Designing a minibinder against an actinomycete winged helix protein

The target was a winged helix DNA-binding domain-containing protein from Actinomycetes, possibly just one domain of it. Its binding site was a mostly helical, largely hydrophobic surface with an acidic edge.

Target sequence: MTARVGNAEDGIVQGKGSQGEHPRFALEPTLSHPVRFSIVAALAAVESLPFGDLRDELAVSDSVLSKQIAELETGGLVRAAKSFVGKRPRTTLSLTADGLRRWKRHLEAMRAIVGDA

Starting binder, 79 residues: EEEEEEEEEEELRRRRRKRIVKVIIKATLLFLKYNFKYFLYESGGGEGNDDHYLEYYEEFFSFFKKNFKRFKKILKKLA

The binder's first helix ran from target Glu57, past Ala41 and Phe37, to a nonpolar patch around Met110 and Val114. Its second helix covered target Pro34 and reached the backbone from Asp56 to Ala59.

All structures and binding outcomes here were predicted by computer rather than measured. Each candidate was made from, and compared with, the best design so far, called the template.

1. With the swaps Ile20Phe and Lys37Leu, the binder was predicted to bind far less strongly. Ile20 had nestled against target Ala42, Val46 and Leu49, while Lys37 had lain on target Val114 and hydrogen bonded to the Ile113 backbone. Leucine cannot donate that bond, and phenylalanine may have been too bulky, but no reliable pose emerged to confirm either explanation.

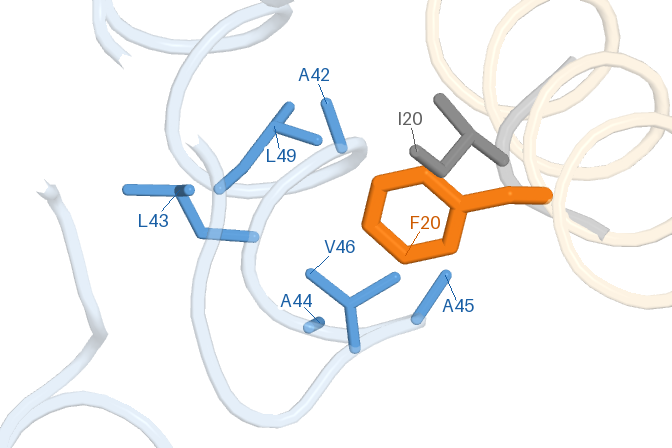
Ile20Phe overlaid on the earlier pose near target Ala42, Val46 and Leu49, with the old side chain gray, the new one orange and target residues blue. Dashes in these pictures mark polar contacts in a single prediction; the text follows the consensus of the predictions, so the two can differ.

2. Introducing Lys37Leu and Phe64Met was expected to lower binding sharply. Phe64, in the second helix, had rested on target Pro34, and again the variant could not be placed with confidence. Losing Lys37 was common to both large drops, which made it a suspect, although neither candidate isolated it.

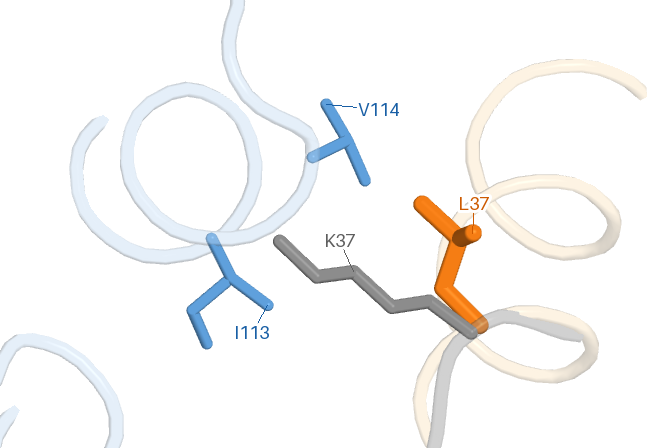
Lys37Leu beside target Ile113 and Val114.

3. The computed verdict on Arg17Ile with Phe64Asp was that binding worsened. Arg17 had formed a salt bridge with target Glu57, which isoleucine cannot do, and aspartate put a charge where a ring had covered target Pro34. Either could have hurt, and the new pose was too uncertain to interpret.

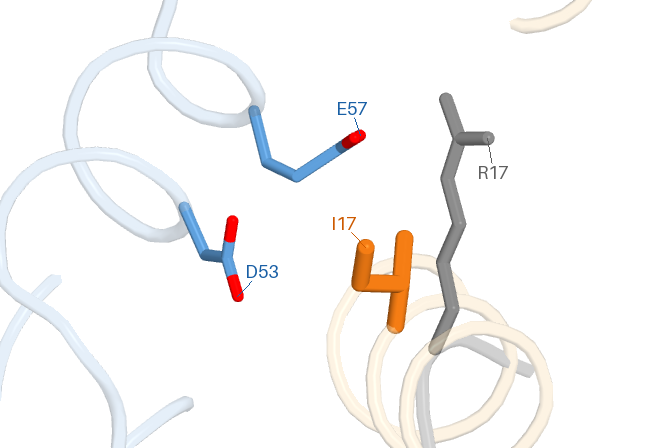
Arg17Ile near target Asp53 and Glu57.

4. Edited by Arg19Met and Asn67Ile, the binder was modelled as binding less strongly. Arg19 and Asn67 had hydrogen bonded to the target backbone at Ala45 and Leu58, respectively. Met19 only grazed Ala45 and Val46, Ile67 sat against Leu58, and binder Arg16 lost its salt bridge to target Asp53. Nonpolar contact apparently did not repay the lost polar bonds.

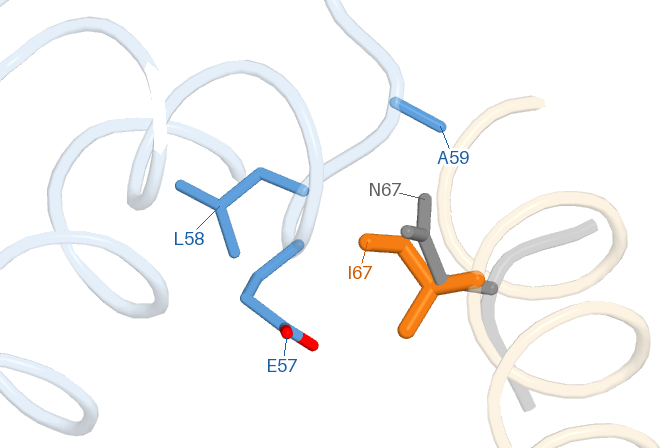
Asn67Ile alongside target Glu57, Leu58 and Ala59.

5. Introducing Val23Ser and Thr28Ser raised predicted binding. In the first helix, Val23 had leaned on target Ala41 and Ala45, whereas Ser23 hydrogen bonded to the Ala41 backbone. A small hydroxyl side chain can reach a backbone left accessible by alanines. Binder position 28 only brushed target Phe37 before and after, so the new bond was a plausible cause, though the swaps were not separated. Both went into the template.

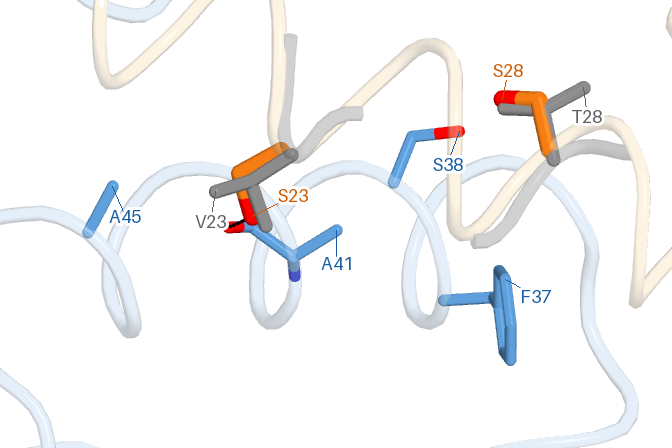
Val23Ser and Thr28Ser with target Phe37, Ser38, Ala41 and Ala45.

6. The verdict on Phe31Trp with Tyr56Gly was steady predicted binding. Phe31 had contacted target Ser32, Pro34, Phe37 and Met110, of which tryptophan kept the last two. Glycine gave up the tyrosine's contact with target His33, but binder Phe60 picked that residue up, perhaps compensating. The template stayed unchanged.

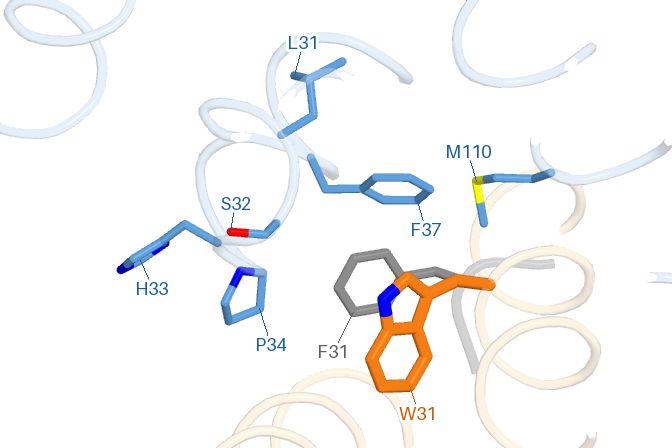
Phe31Trp among target Ser32, Pro34, Phe37 and Met110.

7. With Lys66Ala and Arg70Met, the binder was expected to hold the target less strongly. Lys66 had scarcely reached target Ala59, so alanine gave up little direct contact. Arg70 had made both a salt bridge and a backbone hydrogen bond with target Glu57, which methionine merely skimmed. Losing that grip on the acidic edge seemed the likelier cost.

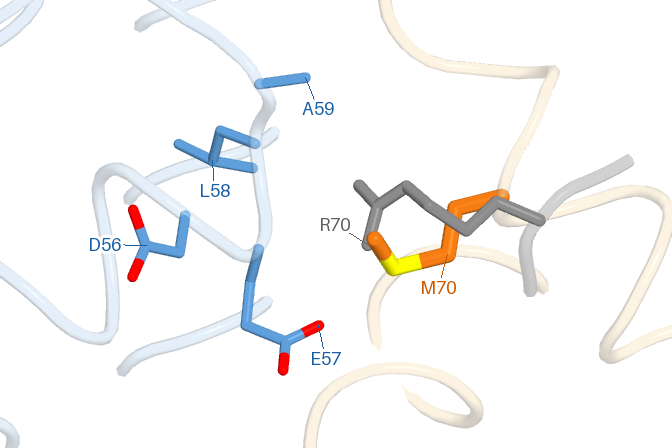
Arg70Met beside target Asp56, Glu57, Leu58 and Ala59.

8. Introducing Ile24Leu and Phe60Ser increased modelled binding. Ile24 had touched target Ala42, while leucine, which branches farther from the backbone, also reached Ser38 and Leu58. Ser60 still met target Pro34 despite its smaller size. Binder Phe64 gained contact with that proline, and binder Phe63 let go of target Ser38. A better fit at position 24 may have helped, but the gain belonged to the pair, and both joined the template.

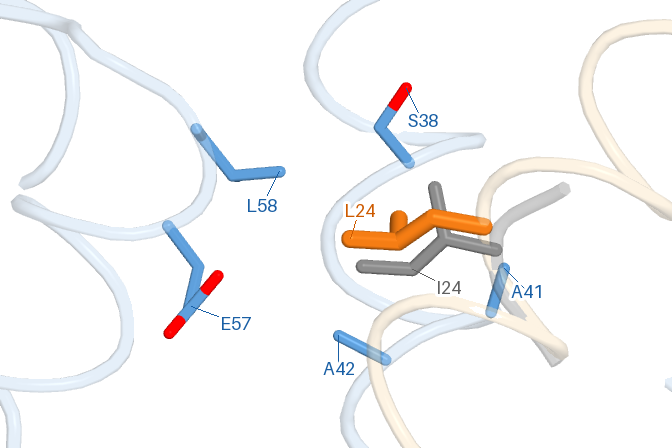
Ile24Leu facing target Ser38, Ala42 and Leu58.

9. For Arg17Asn with His52Gln, the predicted verdict was weaker binding. Short, neutral asparagine hardly reached target Glu57, and the salt bridge disappeared, while binder position 52 had no lasting target contact in either form. Binder Ile20 and Arg70 gained packing against Glu57, and Leu30 lost target Leu107. As in candidate 3, the result suggested that a long, positive side chain suited position 17.

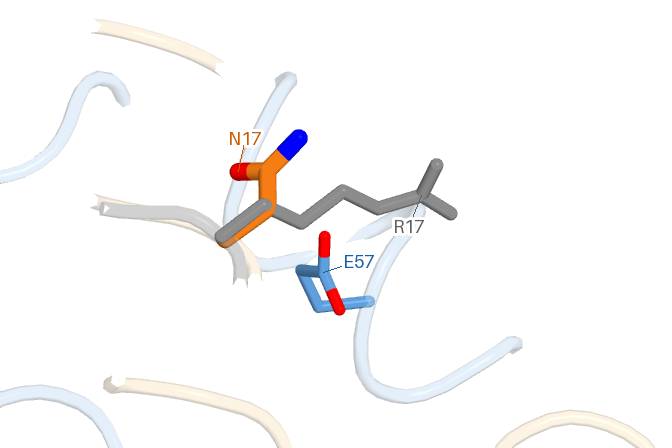
Arg17Asn next to target Glu57.

10. Carrying Lys33Arg and Leu54Ala, the binder was predicted to bind about as strongly as before. Arg33 kept the lysine's contact with target Val114 but not its salt bridge to Asp116, so that bridge seemed dispensable. Binder position 54 stayed out of steady contact with the target. Neither swap was retained.

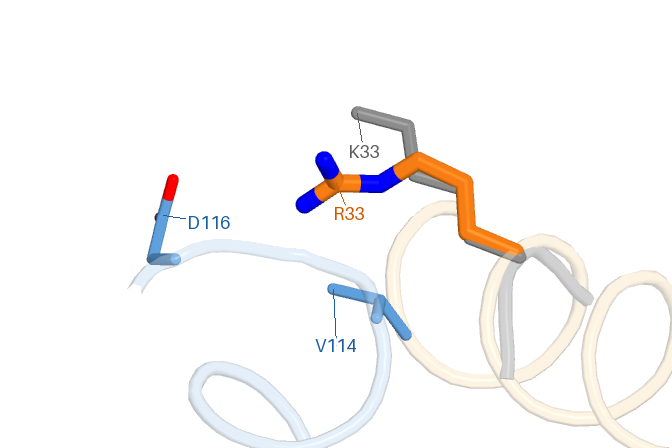
Lys33Arg near target Val114 and Asp116.

11. Introducing Asp50Glu and Phe64Trp lowered computed binding. Position 50, in a binder loop, did not engage the target with either acid. Phe64 had lain on target Pro34, but tryptophan found no stable contact, suggesting that the larger ring fitted poorly there.

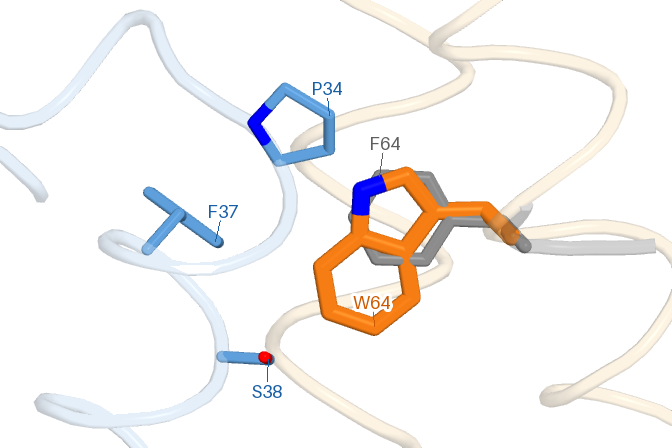
Phe64Trp with target Pro34, Phe37 and Ser38.

12. The modelled verdict on Ala27Ile with Leu30Lys was poorer binding. Ile27 added target Ala41 and Leu107 to the alanine's contacts with Phe37 and Trp103. However, Leu30 had fitted against target Leu107, Met110 and Arg111, and lysine replaced that packing with a positive charge close to the arginine. Binder Ser23 also lost its hydrogen bond, while Lys37 gained one to the target Val114 backbone. Repulsion at 30 or crowding at 27 could have outweighed the extra contacts.

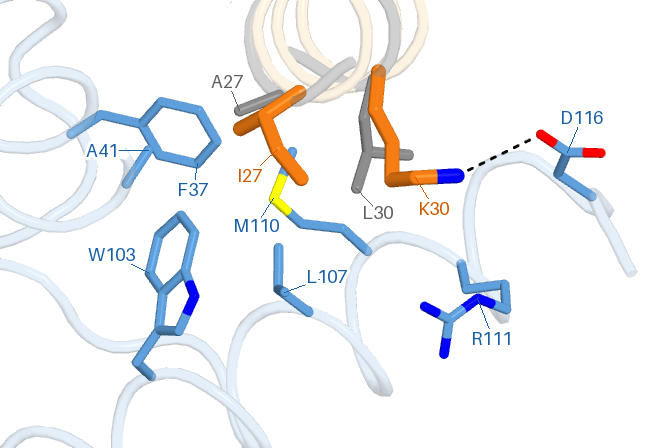
Ala27Ile and Leu30Lys among target Phe37, Trp103, Leu107, Met110 and Arg111.

13. With Arg19Lys and Phe63Lys, the binder was expected to bind roughly as well as the template. Lys19 lost the hydrogen bond to the target Ala45 backbone, Lys63 abandoned the ring's contacts with target Pro34 and Val35, and binder Tyr56 lost its bond to the target Ser32 backbone. The contacts did not explain why these losses cost so little. The template was kept.

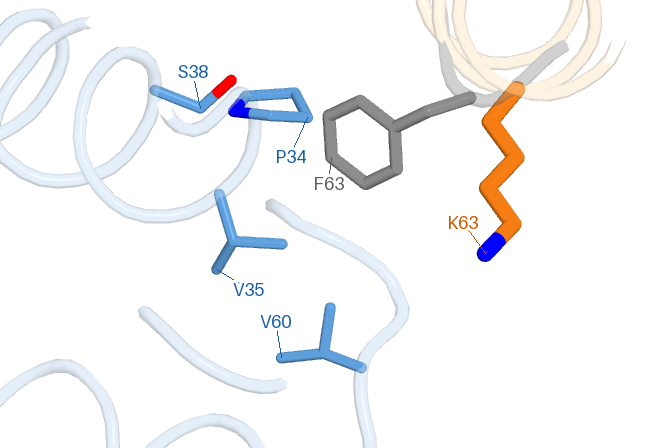
Phe63Lys near target Pro34, Val35, Ser38 and Val60.

14. Introducing Tyr34His and Arg70Tyr reduced predicted binding. Tyr34 had spanned target Leu27, Met110, Ile113 and Val114, whereas the smaller histidine reached only Met110 and Ile113. Tyr70 made no steady contact, forfeiting the arginine's hydrogen bonds to the backbone of target Asp56 and Glu57. Either loss could account for the decline.

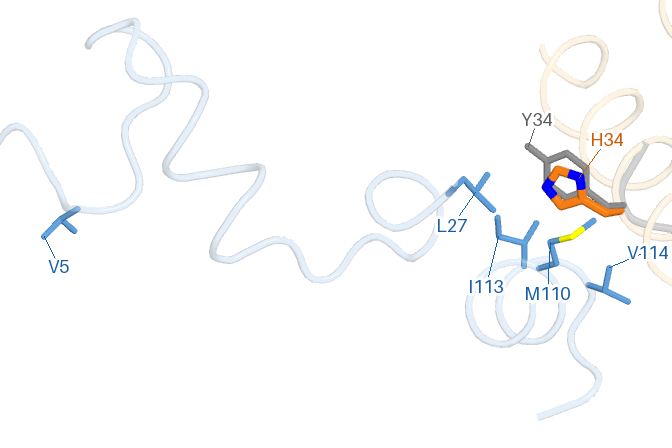
Tyr34His beside target Leu27, Met110, Ile113 and Val114.

15. On Leu30Tyr with Arg70Lys, the computed verdict was that binding worsened. Lys70 preserved the backbone bonds to target Asp56 and Glu57. Tyr30 kept target Arg111 and reached Val114 but left Leu107 and Met110, which pointed to a poorer fit in the nonpolar patch. New contacts from binder Phe63 to target Ser38 and from Asn67 to the target Leu58 backbone were apparently not enough.

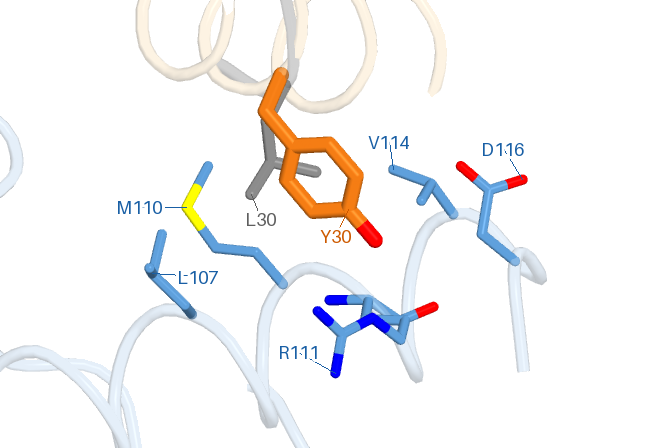
Leu30Tyr with target Leu107, Met110, Arg111 and Val114.

16. Edited by Phe31Lys and Phe64Met, the binder was predicted to bind more strongly. Lys31 left target Pro34 but still lay against Phe37 and Met110, and it hydrogen bonded to the Ser32 backbone. Lysine can do both jobs because its amine sits on a long hydrocarbon stem. Met64 stayed on Pro34, binder Phe63 gained target Val60, and Asn67 bonded to the target Leu58 backbone, while Tyr56 lost its bond to Ser32. Neither swap could take sole credit, but the tolerance of Met64 here strengthened the case against Lys37Leu in candidate 2. Both swaps were carried forward.

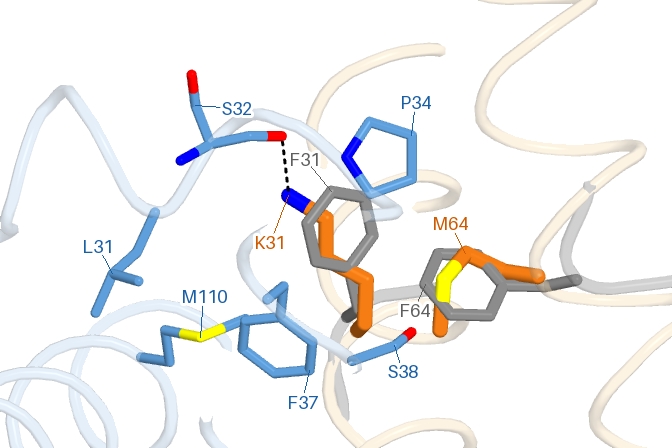
Phe31Lys and Phe64Met around target Ser32, Pro34, Phe37 and Met110.

Candidate 16 was the best design overall, with a confidently modelled interface and far better predicted binding than the start. It carried Val23Ser, Ile24Leu, Thr28Ser, Phe31Lys, Phe60Ser and Phe64Met.

Final sequence: EEEEEEEEEEELRRRRRKRIVKSLIKASLLKLKYNFKYFLYESGGGEGNDDHYLEYYEESFSFMKKNFKRFKKILKKLA

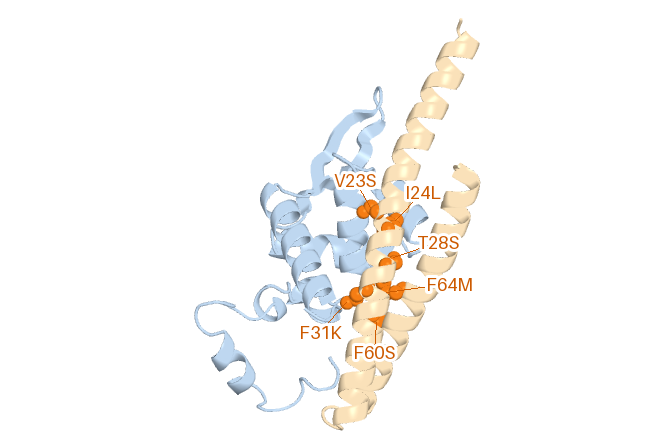
The whole final complex, with the target pale blue, the binder pale orange and side chains that differ from the start as orange spheres.

Since swaps always came in pairs, the preferences at single positions were inferences. The predictions favored a nonpolar stripe along the binder's first helix: Ile20 and Leu24 around target Ala42, small Ala27 against Phe37 and Trp103, and Leu30 and Tyr34 on the Met110 patch. On the second helix, Ser60 and Met64 were enough to keep contact with target Pro34, and the ring at 63 appeared optional.

They also favored hydrogen bond donors that reached the target backbone, namely binder Ser23 to Ala41, Lys31 to Ser32, Lys37 to Ile113 and Asn67 to Leu58, together with long, positive side chains at 17 and 70 facing target Glu57. They argued against nonpolar replacements at binder positions 17, 37, 67 and 70, extra bulk at 20 or 27, lysine or tyrosine at 30, a smaller ring at 34, and aspartate or tryptophan at 64.